The target is a thioredoxin from an unclassified Alteromonas: MNLVPDDSHAGTTIAEPELVLLYFTAQWCAPCKQLGPSMSMLTEAYKAKVRVVKIDADEKFEMMRELGLRAIPALVLMHSDKRLDERIGLQSYNDLTQWLDSHIQLLKK

The starting binder is a nanobody, numbered sequentially along its chain: QVQLVESGGGLVQVGGSLRLSCVVSGSSTDLGLIGWYRQAPGKRREMVADILMTSRKYYAGSVKGRFTISRDNAKKTSYLQMNNVKPEDTGVYYCRLDGFDDYWGQGTQVTVSS

Folding the sequences together gives this model.
Amino acid sequence: MNLVPDDSHAGTTIAEPELVLLYFTAQWCAPCKQLGPSMSMLTEAYKAKVRVVKIDADEKFEMMRELGLRAIPALVLMHSDKRLDERIGLQSYNDLTQWLDSHIQLLKK
Amino acid sequence: QVQLVESGGGLVQVGGSLRLSCVVSGSSTDLGLIGWYRQAPGKRREMVADILMTSRKYYAGSVKGRFTISRDNAKKTSYLQMNNVKPEDTGVYYCRLDGFDDYWGQGTQVTVSS
């Protein structure tokens, strides 16, 4: 009997999500505050398809520098380690859903 | 109900190594970004390293090349491998889970002796 060890199943609980949305914001940022409710709705609506990670820009200068981000609010869409797209500034909820849906459709293959 | 518990701190000689662990328990709905921070007495807390769920890593300049952050998603644990430690690395090390709510661990003391 050529058995593959089942430890891979026990240790492989979750594949990484295909899409991660980095949401850079700060308390001093008025357009970020305006975007907040839309981002809360977006996070809940897309929780099965996109992992939204809210990031305090005041605490993450090195990350923002590495990503080349010079303004907030900023949304960076990642697939694995690769940046697929980004949006800077205030966005409407409808624009955000259309934006995410277009990328999700492209990955269905 | 989310809790973060750091361990692995202690006394280490200059040039030595130490490995810190941070175990996350409770709700796991927002484990996208885990980070390590440190605070020396009389100084403000500073970022040390961050790791995304995609395994992308970010480091403060003062630790780059000496420290390595990693994570084990199955164990909900982040590790900070501290190599070639210096007196300036002395402080309390905290892990943080970033998200819509911030969660911090209690901290673990690292003391670098000469």

The site spans target strands carrying Leu22 and Arg51 to Ile55, neighbouring helices bearing Thr43, Glu59, Met63 and Glu66, and loop residues such as Lys60 and Asp81. All structures and binding changes here are computed, reflecting how a structure prediction model rates each variant's interface, and none is measured. Each step is compared with the baseline, the best design up to that point.

## Step 1: Glutamine at 96

What does R96Q do, given that Arg96 in the binder's CDR3 forms a salt bridge with target Glu59 but also lies near the like-charged Lys60?

Computed binding goes down sharply, and the model cannot place the binder reliably. Neutral glutamine cannot form the salt bridge, which probably matters more than any repulsion from Lys60.

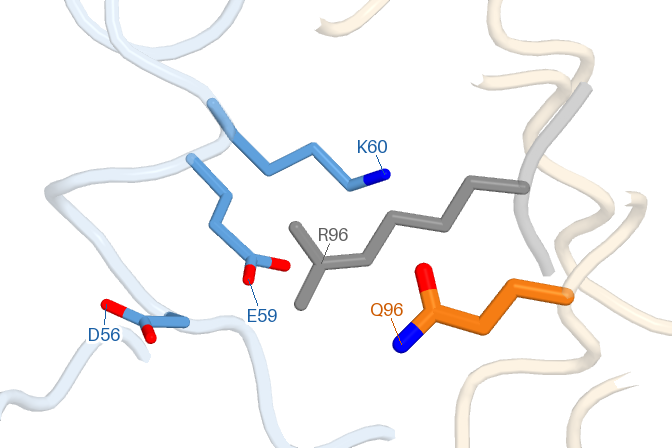
R96Q is shown with target Asp56, Glu59 and Lys60, with the old side chain gray, the new one orange and target residues blue. Throughout, dashed lines are the polar contacts of just the one model drawn; the description keeps to bonds found in a majority of the models.

## Step 2: Tyrosine at 96

How does R96Y fare, putting an aromatic ring where arginine lies against target Glu59?

The predicted loss is large, with no dependable docking arrangement. Tyrosine offers bulk and a hydroxyl group, but these apparently cannot stand in for a positive charge.

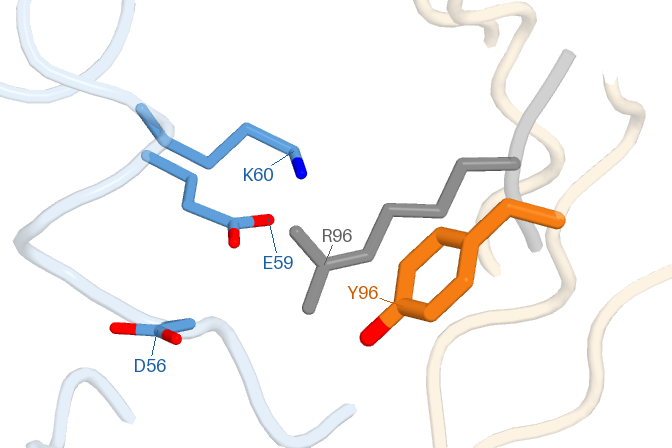
R96Y is shown with target Asp56, Glu59 and Lys60.

## Step 3: Alanine at 32

Gly32 in CDR1 only grazes target Arg51 and Val53, so what comes of adding a methyl group with G32A?

Predicted binding is essentially unchanged. The binder moves and Ala32 rests against Arg51, a contact perhaps too small to matter. Glycine stays.

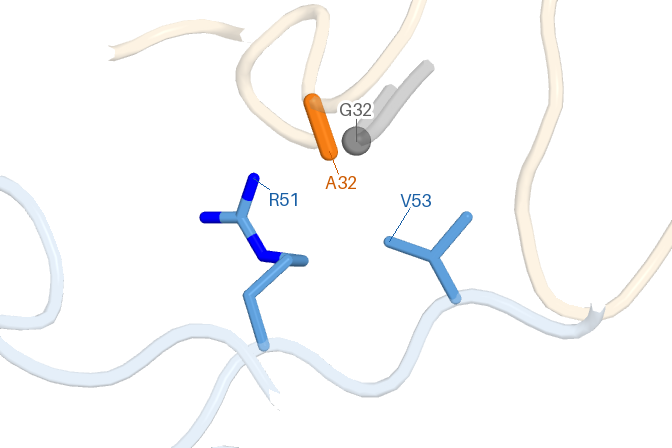
G32A is shown with target Arg51 and Val53.

## Step 4: Histidine at 53

What happens with M53H, at a CDR2 methionine that touches target Glu16, Val20 and Arg51?

Computed binding holds about level. His53 still meets Val20 and Arg51. As the binder resettles, its Arg56 reaches target Asp81 and its Arg96 pairs with target Asp56, while some contacts with target Met63 and Ser80 disappear. These changes may cancel out, and methionine is kept.

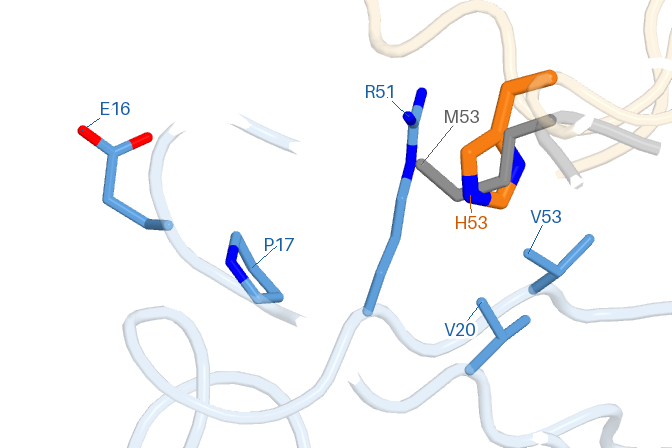
M53H is shown with target Glu16, Pro17, Val20, Arg51 and Val53.

## Step 5: Lysine at 56

Does R56K matter, where the binder's CDR2 arginine just brushes target Asp81?

Predicted affinity is about the same. Lys56 lies against Asp81 in an adjusted orientation. Either positive side chain seems acceptable beside this acid, and the baseline keeps arginine.

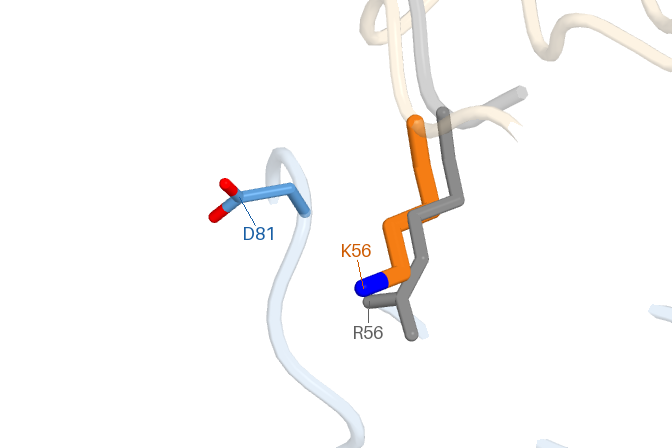
R56K is shown with target Asp81.

## Step 6: Serine at 30, lysine at 33

In CDR1, Asp30 skims target Val52, while Leu33 sits on Val53, Ile55 and Met63. What does D30S+L33K do?

Predicted binding is greatly reduced, and no trustworthy complex emerges. Putting a charge on that hydrophobic patch is the likelier cause, though the two mutations are not tested apart.

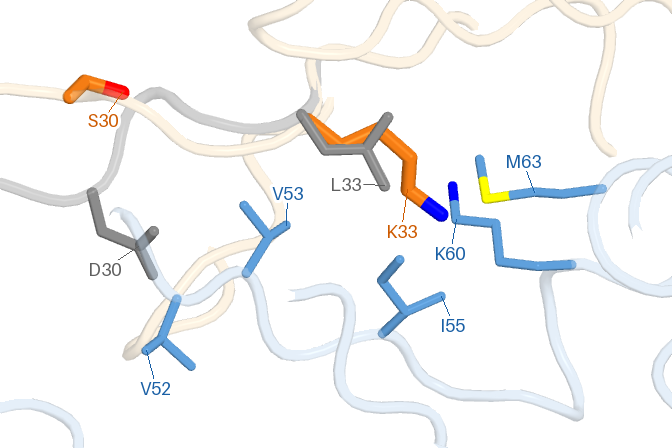
D30S+L33K, laid onto the earlier design's pose, is shown with target Val52, Val53, Ile55, Lys60 and Met63.

## Step 7: Alanine at 96

What if R96A trims the binder's partner for target Glu59 down to a methyl group?

The result is a large predicted loss, with the binder's placement uncertain. Small, polar and aromatic replacements have now fared alike, pointing to arginine's charge and reach as the missing features.

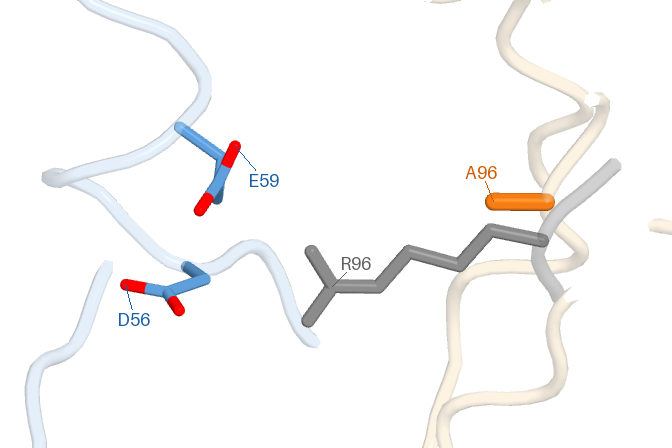
R96A is shown with target Asp56 and Glu59.

## Step 8: Serine at 58

Tyr58 in CDR2 lies across target Met63 and Glu66. What follows from Y58S?

Computed binding goes down. Ser58 still touches Met63 and hydrogen-bonds to Glu66, but the binder shifts: its Asp50 leaves Met63 and its Lys64 loses a salt bridge to Glu66. The broad ring probably supports this side of the interface better than serine can.

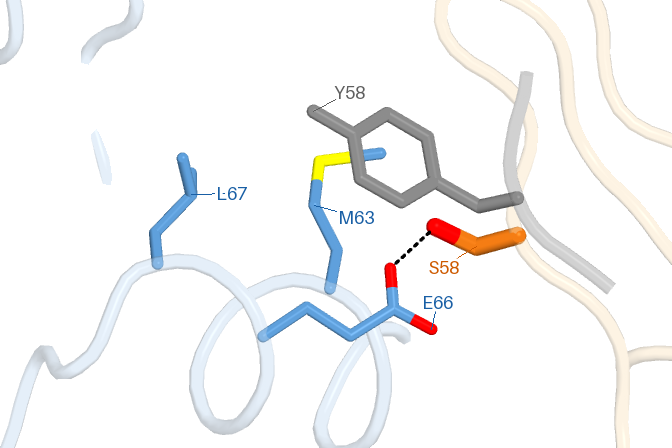
Y58S is shown with target Met63, Glu66 and Leu67.

## Step 9: Tryptophan at 100

How does F100W play out, enlarging the CDR3 ring that contacts target Thr43, Val52 and Lys54?

Predicted binding is improved, and this variant becomes the baseline. Trp100 keeps Lys54 and reaches Tyr23, Met39 and Ser40, while binder Arg96 adds a salt bridge to target Asp56. The larger indole likely fills the space between strand and helix more fully.

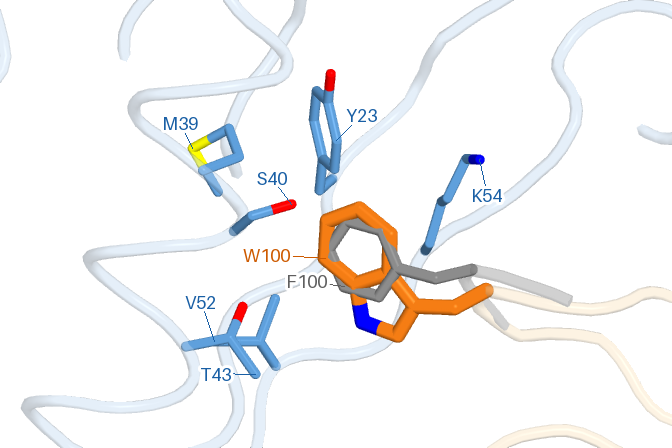
F100W is shown with target Tyr23, Met39, Ser40, Thr43, Val52 and Lys54.

## Step 10: Asparagine at 54

In this baseline, Thr54 of CDR2 touches target Val20 and Ser80 and hydrogen-bonds to Asp81. What is the effect of T54N?

Predicted affinity is lower, so threonine stays. Asn54 makes no lasting contact with the target. In this arrangement, threonine's methyl and hydroxyl groups may fit where a longer amide does not.

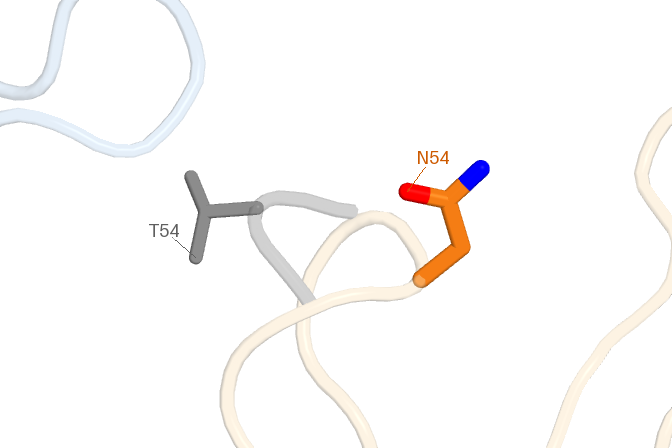
T54N is shown with the old binder laid onto the new pose, and no target residue is close enough to draw.

## Step 11: Glutamine at 55, threonine at 98

Ser55 in CDR2 has no regular target partner, whereas Asp98 in CDR3 forms a salt bridge with target Lys60. What does S55Q+D98T bring?

It brings a predicted gain, and both mutations join the baseline. Gln55 remains unengaged, and Thr98 only lightly meets target Val53 and Lys54. The binder repositions, so that its Arg56 pairs with Asp81, Trp100 reaches Val52 and Leu33 trades Ile55 for Val53. Binder Arg96 gives up target Asp56, and Tyr37 loses a hydrogen bond to the Glu59 backbone. The new fit may explain the gain, but neither mutation can be credited alone.

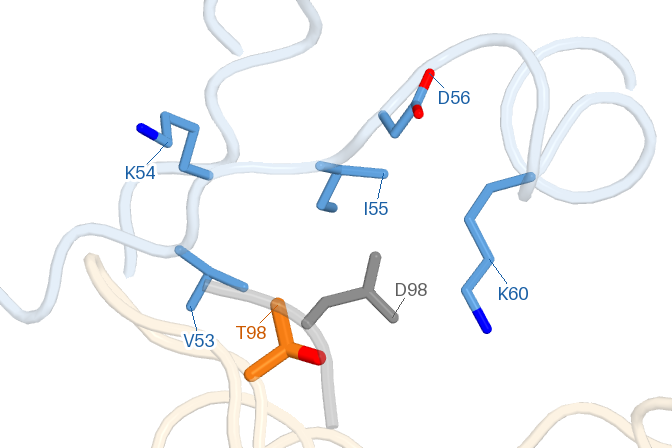
D98T is shown with target Val53, Lys54, Ile55, Asp56 and Lys60.

## Step 12: Asparagine at 33, valine at 99

What about L33N+G99V, with binder Leu33 resting on target Val53 and Gly99 in CDR3 sharing a backbone hydrogen bond with target Lys54?

Computed binding drops steeply, and the model finds no convincing way to dock the variant. Asparagine may suit the nonpolar surface poorly, valine may crowd the backbone pairing, or both.

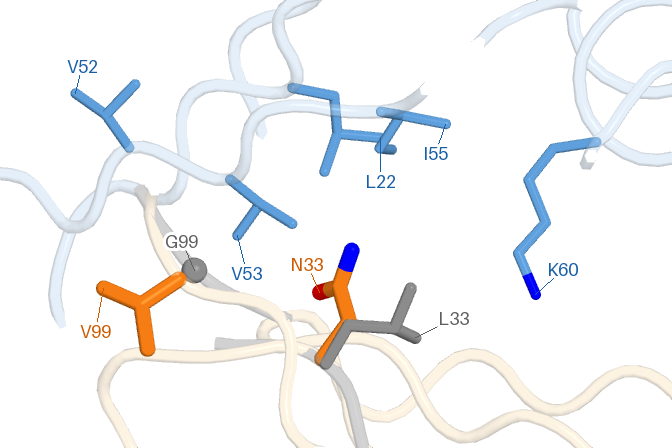
L33N+G99V, laid onto the earlier design's pose, is shown with target Leu22, Val52, Val53, Ile55 and Lys60.

## Step 13: Threonine at 55

Binder Gln55 makes no consistent contact with the target. Does Q55T change anything?

Predicted affinity is much higher, making this the new baseline. Thr55 nestles against target Asp81 and hydrogen-bonds to it through both backbone and side chain. The binder settles differently: Leu33 moves from Val53 to Ile55, Leu52 reaches Met63, Met53 swaps Arg51 for Met78, and Thr54 leaves Val20. Threonine's short, branched side chain plausibly holds its hydroxyl where the carboxylate can use it, anchoring CDR2.

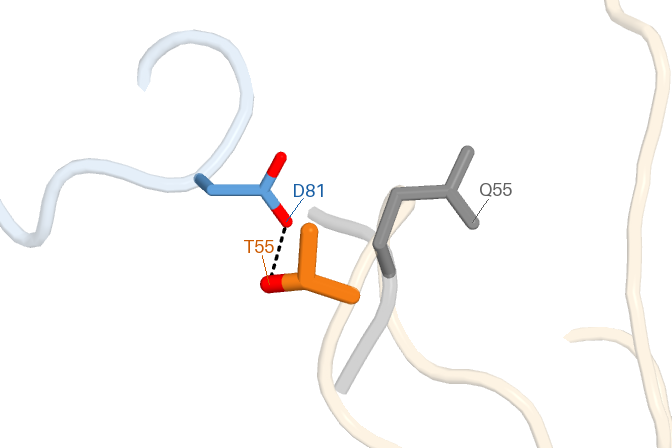
Q55T is shown with target Asp81, with the old binder laid onto the new pose.

## Step 14: Tyrosine at 96, valine at 100

Binder Arg96 pairs with target Glu59, and Trp100 contacts Tyr23, Met39, Ser40, Thr43, Val52 and Lys54, with a backbone hydrogen bond to Val52. Where does R96Y+W100V lead?

Predicted binding is strongly reduced. In a shifted complex, Tyr96 leans on target Lys60 and hydrogen-bonds to it, but the Glu59 salt bridge is gone. Val100 only skims Thr43, Val52 and Lys54. R96Y alone has already caused a large predicted loss, so valine's share is uncertain, though losing the ring probably adds to it.

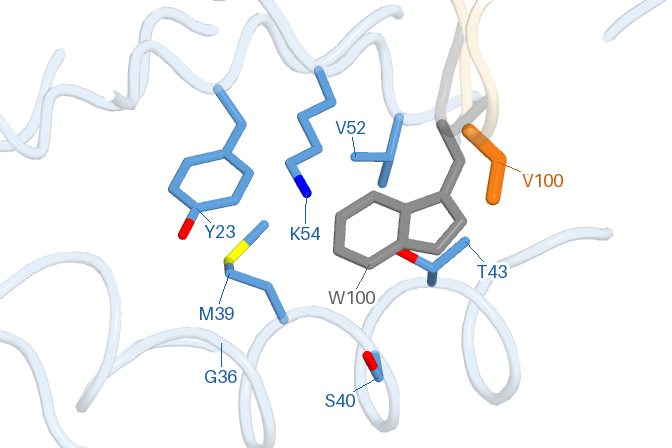
W100V is shown with target Tyr23, Gly36, Met39, Ser40, Thr43, Val52 and Lys54.

## Step 15: Asparagine at 54, beside Thr55

Binder Thr54 now hydrogen-bonds to target Asp81 through backbone and side chain. What does T54N do in this setting?

Computed binding shows no real change, and threonine is retained. Asn54 preserves both kinds of hydrogen bond and lies against Asp81. The contrast with step 10 suggests that context matters: with Thr55 holding the loop and position 54 no longer touching target Val20, either polar residue can serve.

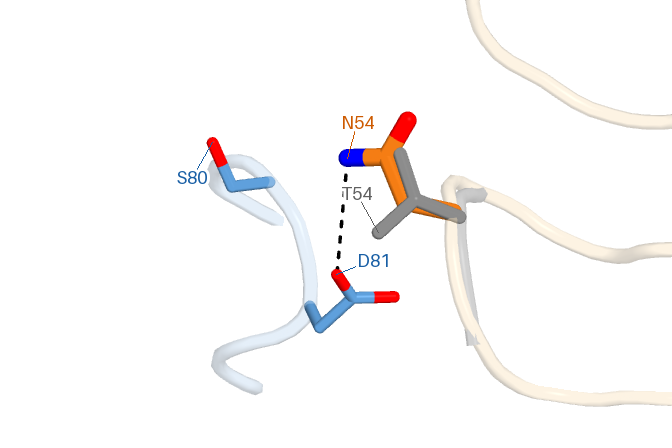
T54N is shown with target Ser80 and Asp81.

## Step 16: Isoleucine at 29

How does T29I compare, replacing a CDR1 threonine that touches target Glu16?

Predicted affinity stays about where it is. Ile29 has no stable partner, while binder Ser27 gains a hydrogen bond to target Arg51. The Glu16 contact appears dispensable, and the mutation is not carried forward.

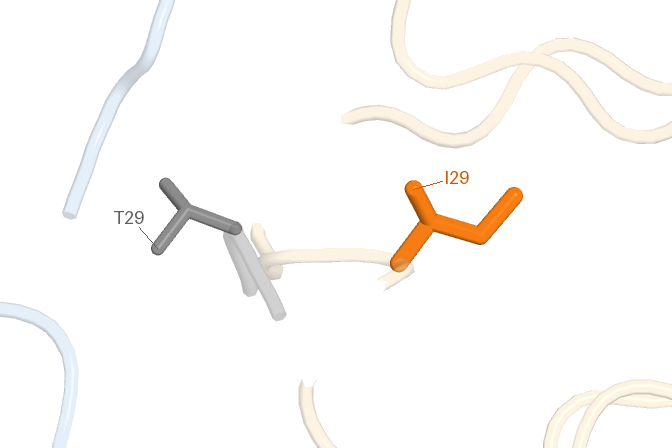
T29I is shown with the old binder laid onto the new pose, and no target residue is near enough to draw.

## Step 17: Serine at 33, valine at 98

Binder Leu33 covers target Ile55 and Met63, and Thr98 rests on Val53. What results from L33S+T98V?

There is a large predicted loss. Val98 maintains the Val53 contact, but Ser33 only just reaches Val53 and leaves Ile55 and Met63. Binder Met53 also parts from target Ser80. Losing leucine's hydrophobic bulk is the more plausible cause, although the paired change cannot prove it.

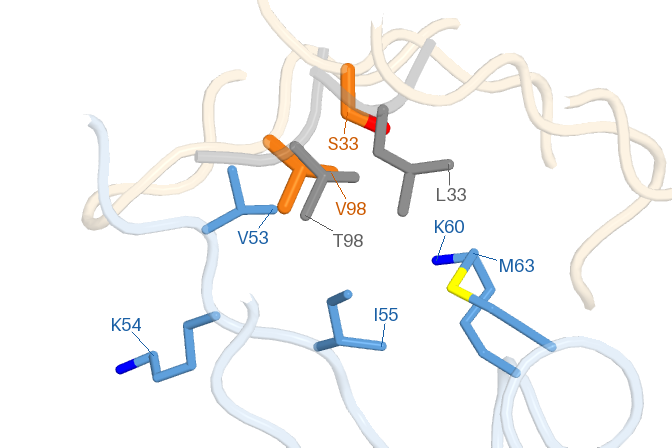
L33S+T98V is shown with target Val53, Lys54, Ile55, Lys60 and Met63.

## What this target wants

The best design overall comes from step 13 and differs from the start by S55T+D98T+F100W. Its modelled interface is confident, and its predicted binding is far stronger than the starting binder's.

Its sequence is: QVQLVESGGGLVQVGGSLRLSCVVSGSSTDLGLIGWYRQAPGKRREMVADILMTTRKYYAGSVKGRFTISRDNAKKTSYLQMNNVKPEDTGVYYCRLTGWDDYWGQGTQVTVSS

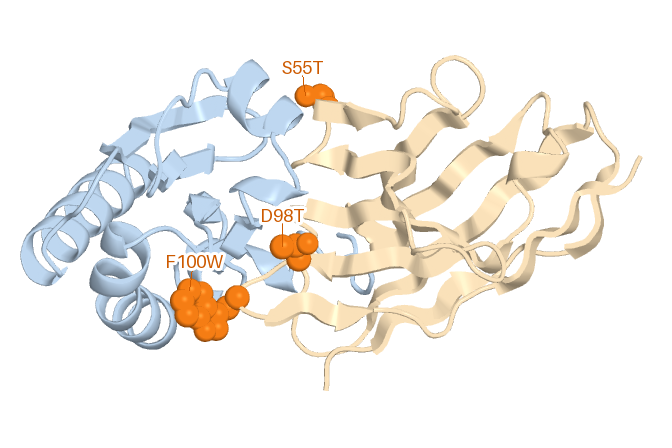
The final complex is shown with the target pale blue, the binder pale orange and the side chains that differ from the start as orange spheres.

In CDR3, the predictions favor arginine at 96 to pair with target Glu59, and tryptophan at 100 to fill the space by target Tyr23, Met39 and Val52. Gly99 and Trp100 make backbone hydrogen bonds to the target strand. Threonine is accepted at 98, so aspartate's salt bridge there seems unnecessary, and binder Tyr37 and Asp50 still engage target Lys60.

In CDR2, they favor threonine at 55 to grip target Asp81, supported by threonine or asparagine at 54, and tyrosine at 58 over target Met63 and Glu66. In CDR1, they point to leucine at 33 against target Ile55 and Met63, though that evidence comes only from paired mutations. Binder positions 29, 32, 53 and 56 tolerate the substitutions tried, without a predicted gain.

The changes to avoid are removing the charge at 96 and shrinking Tyr58. With less certainty, the predictions also argue against a polar or charged residue at 33, a branched side chain at 99 and a small one at 100.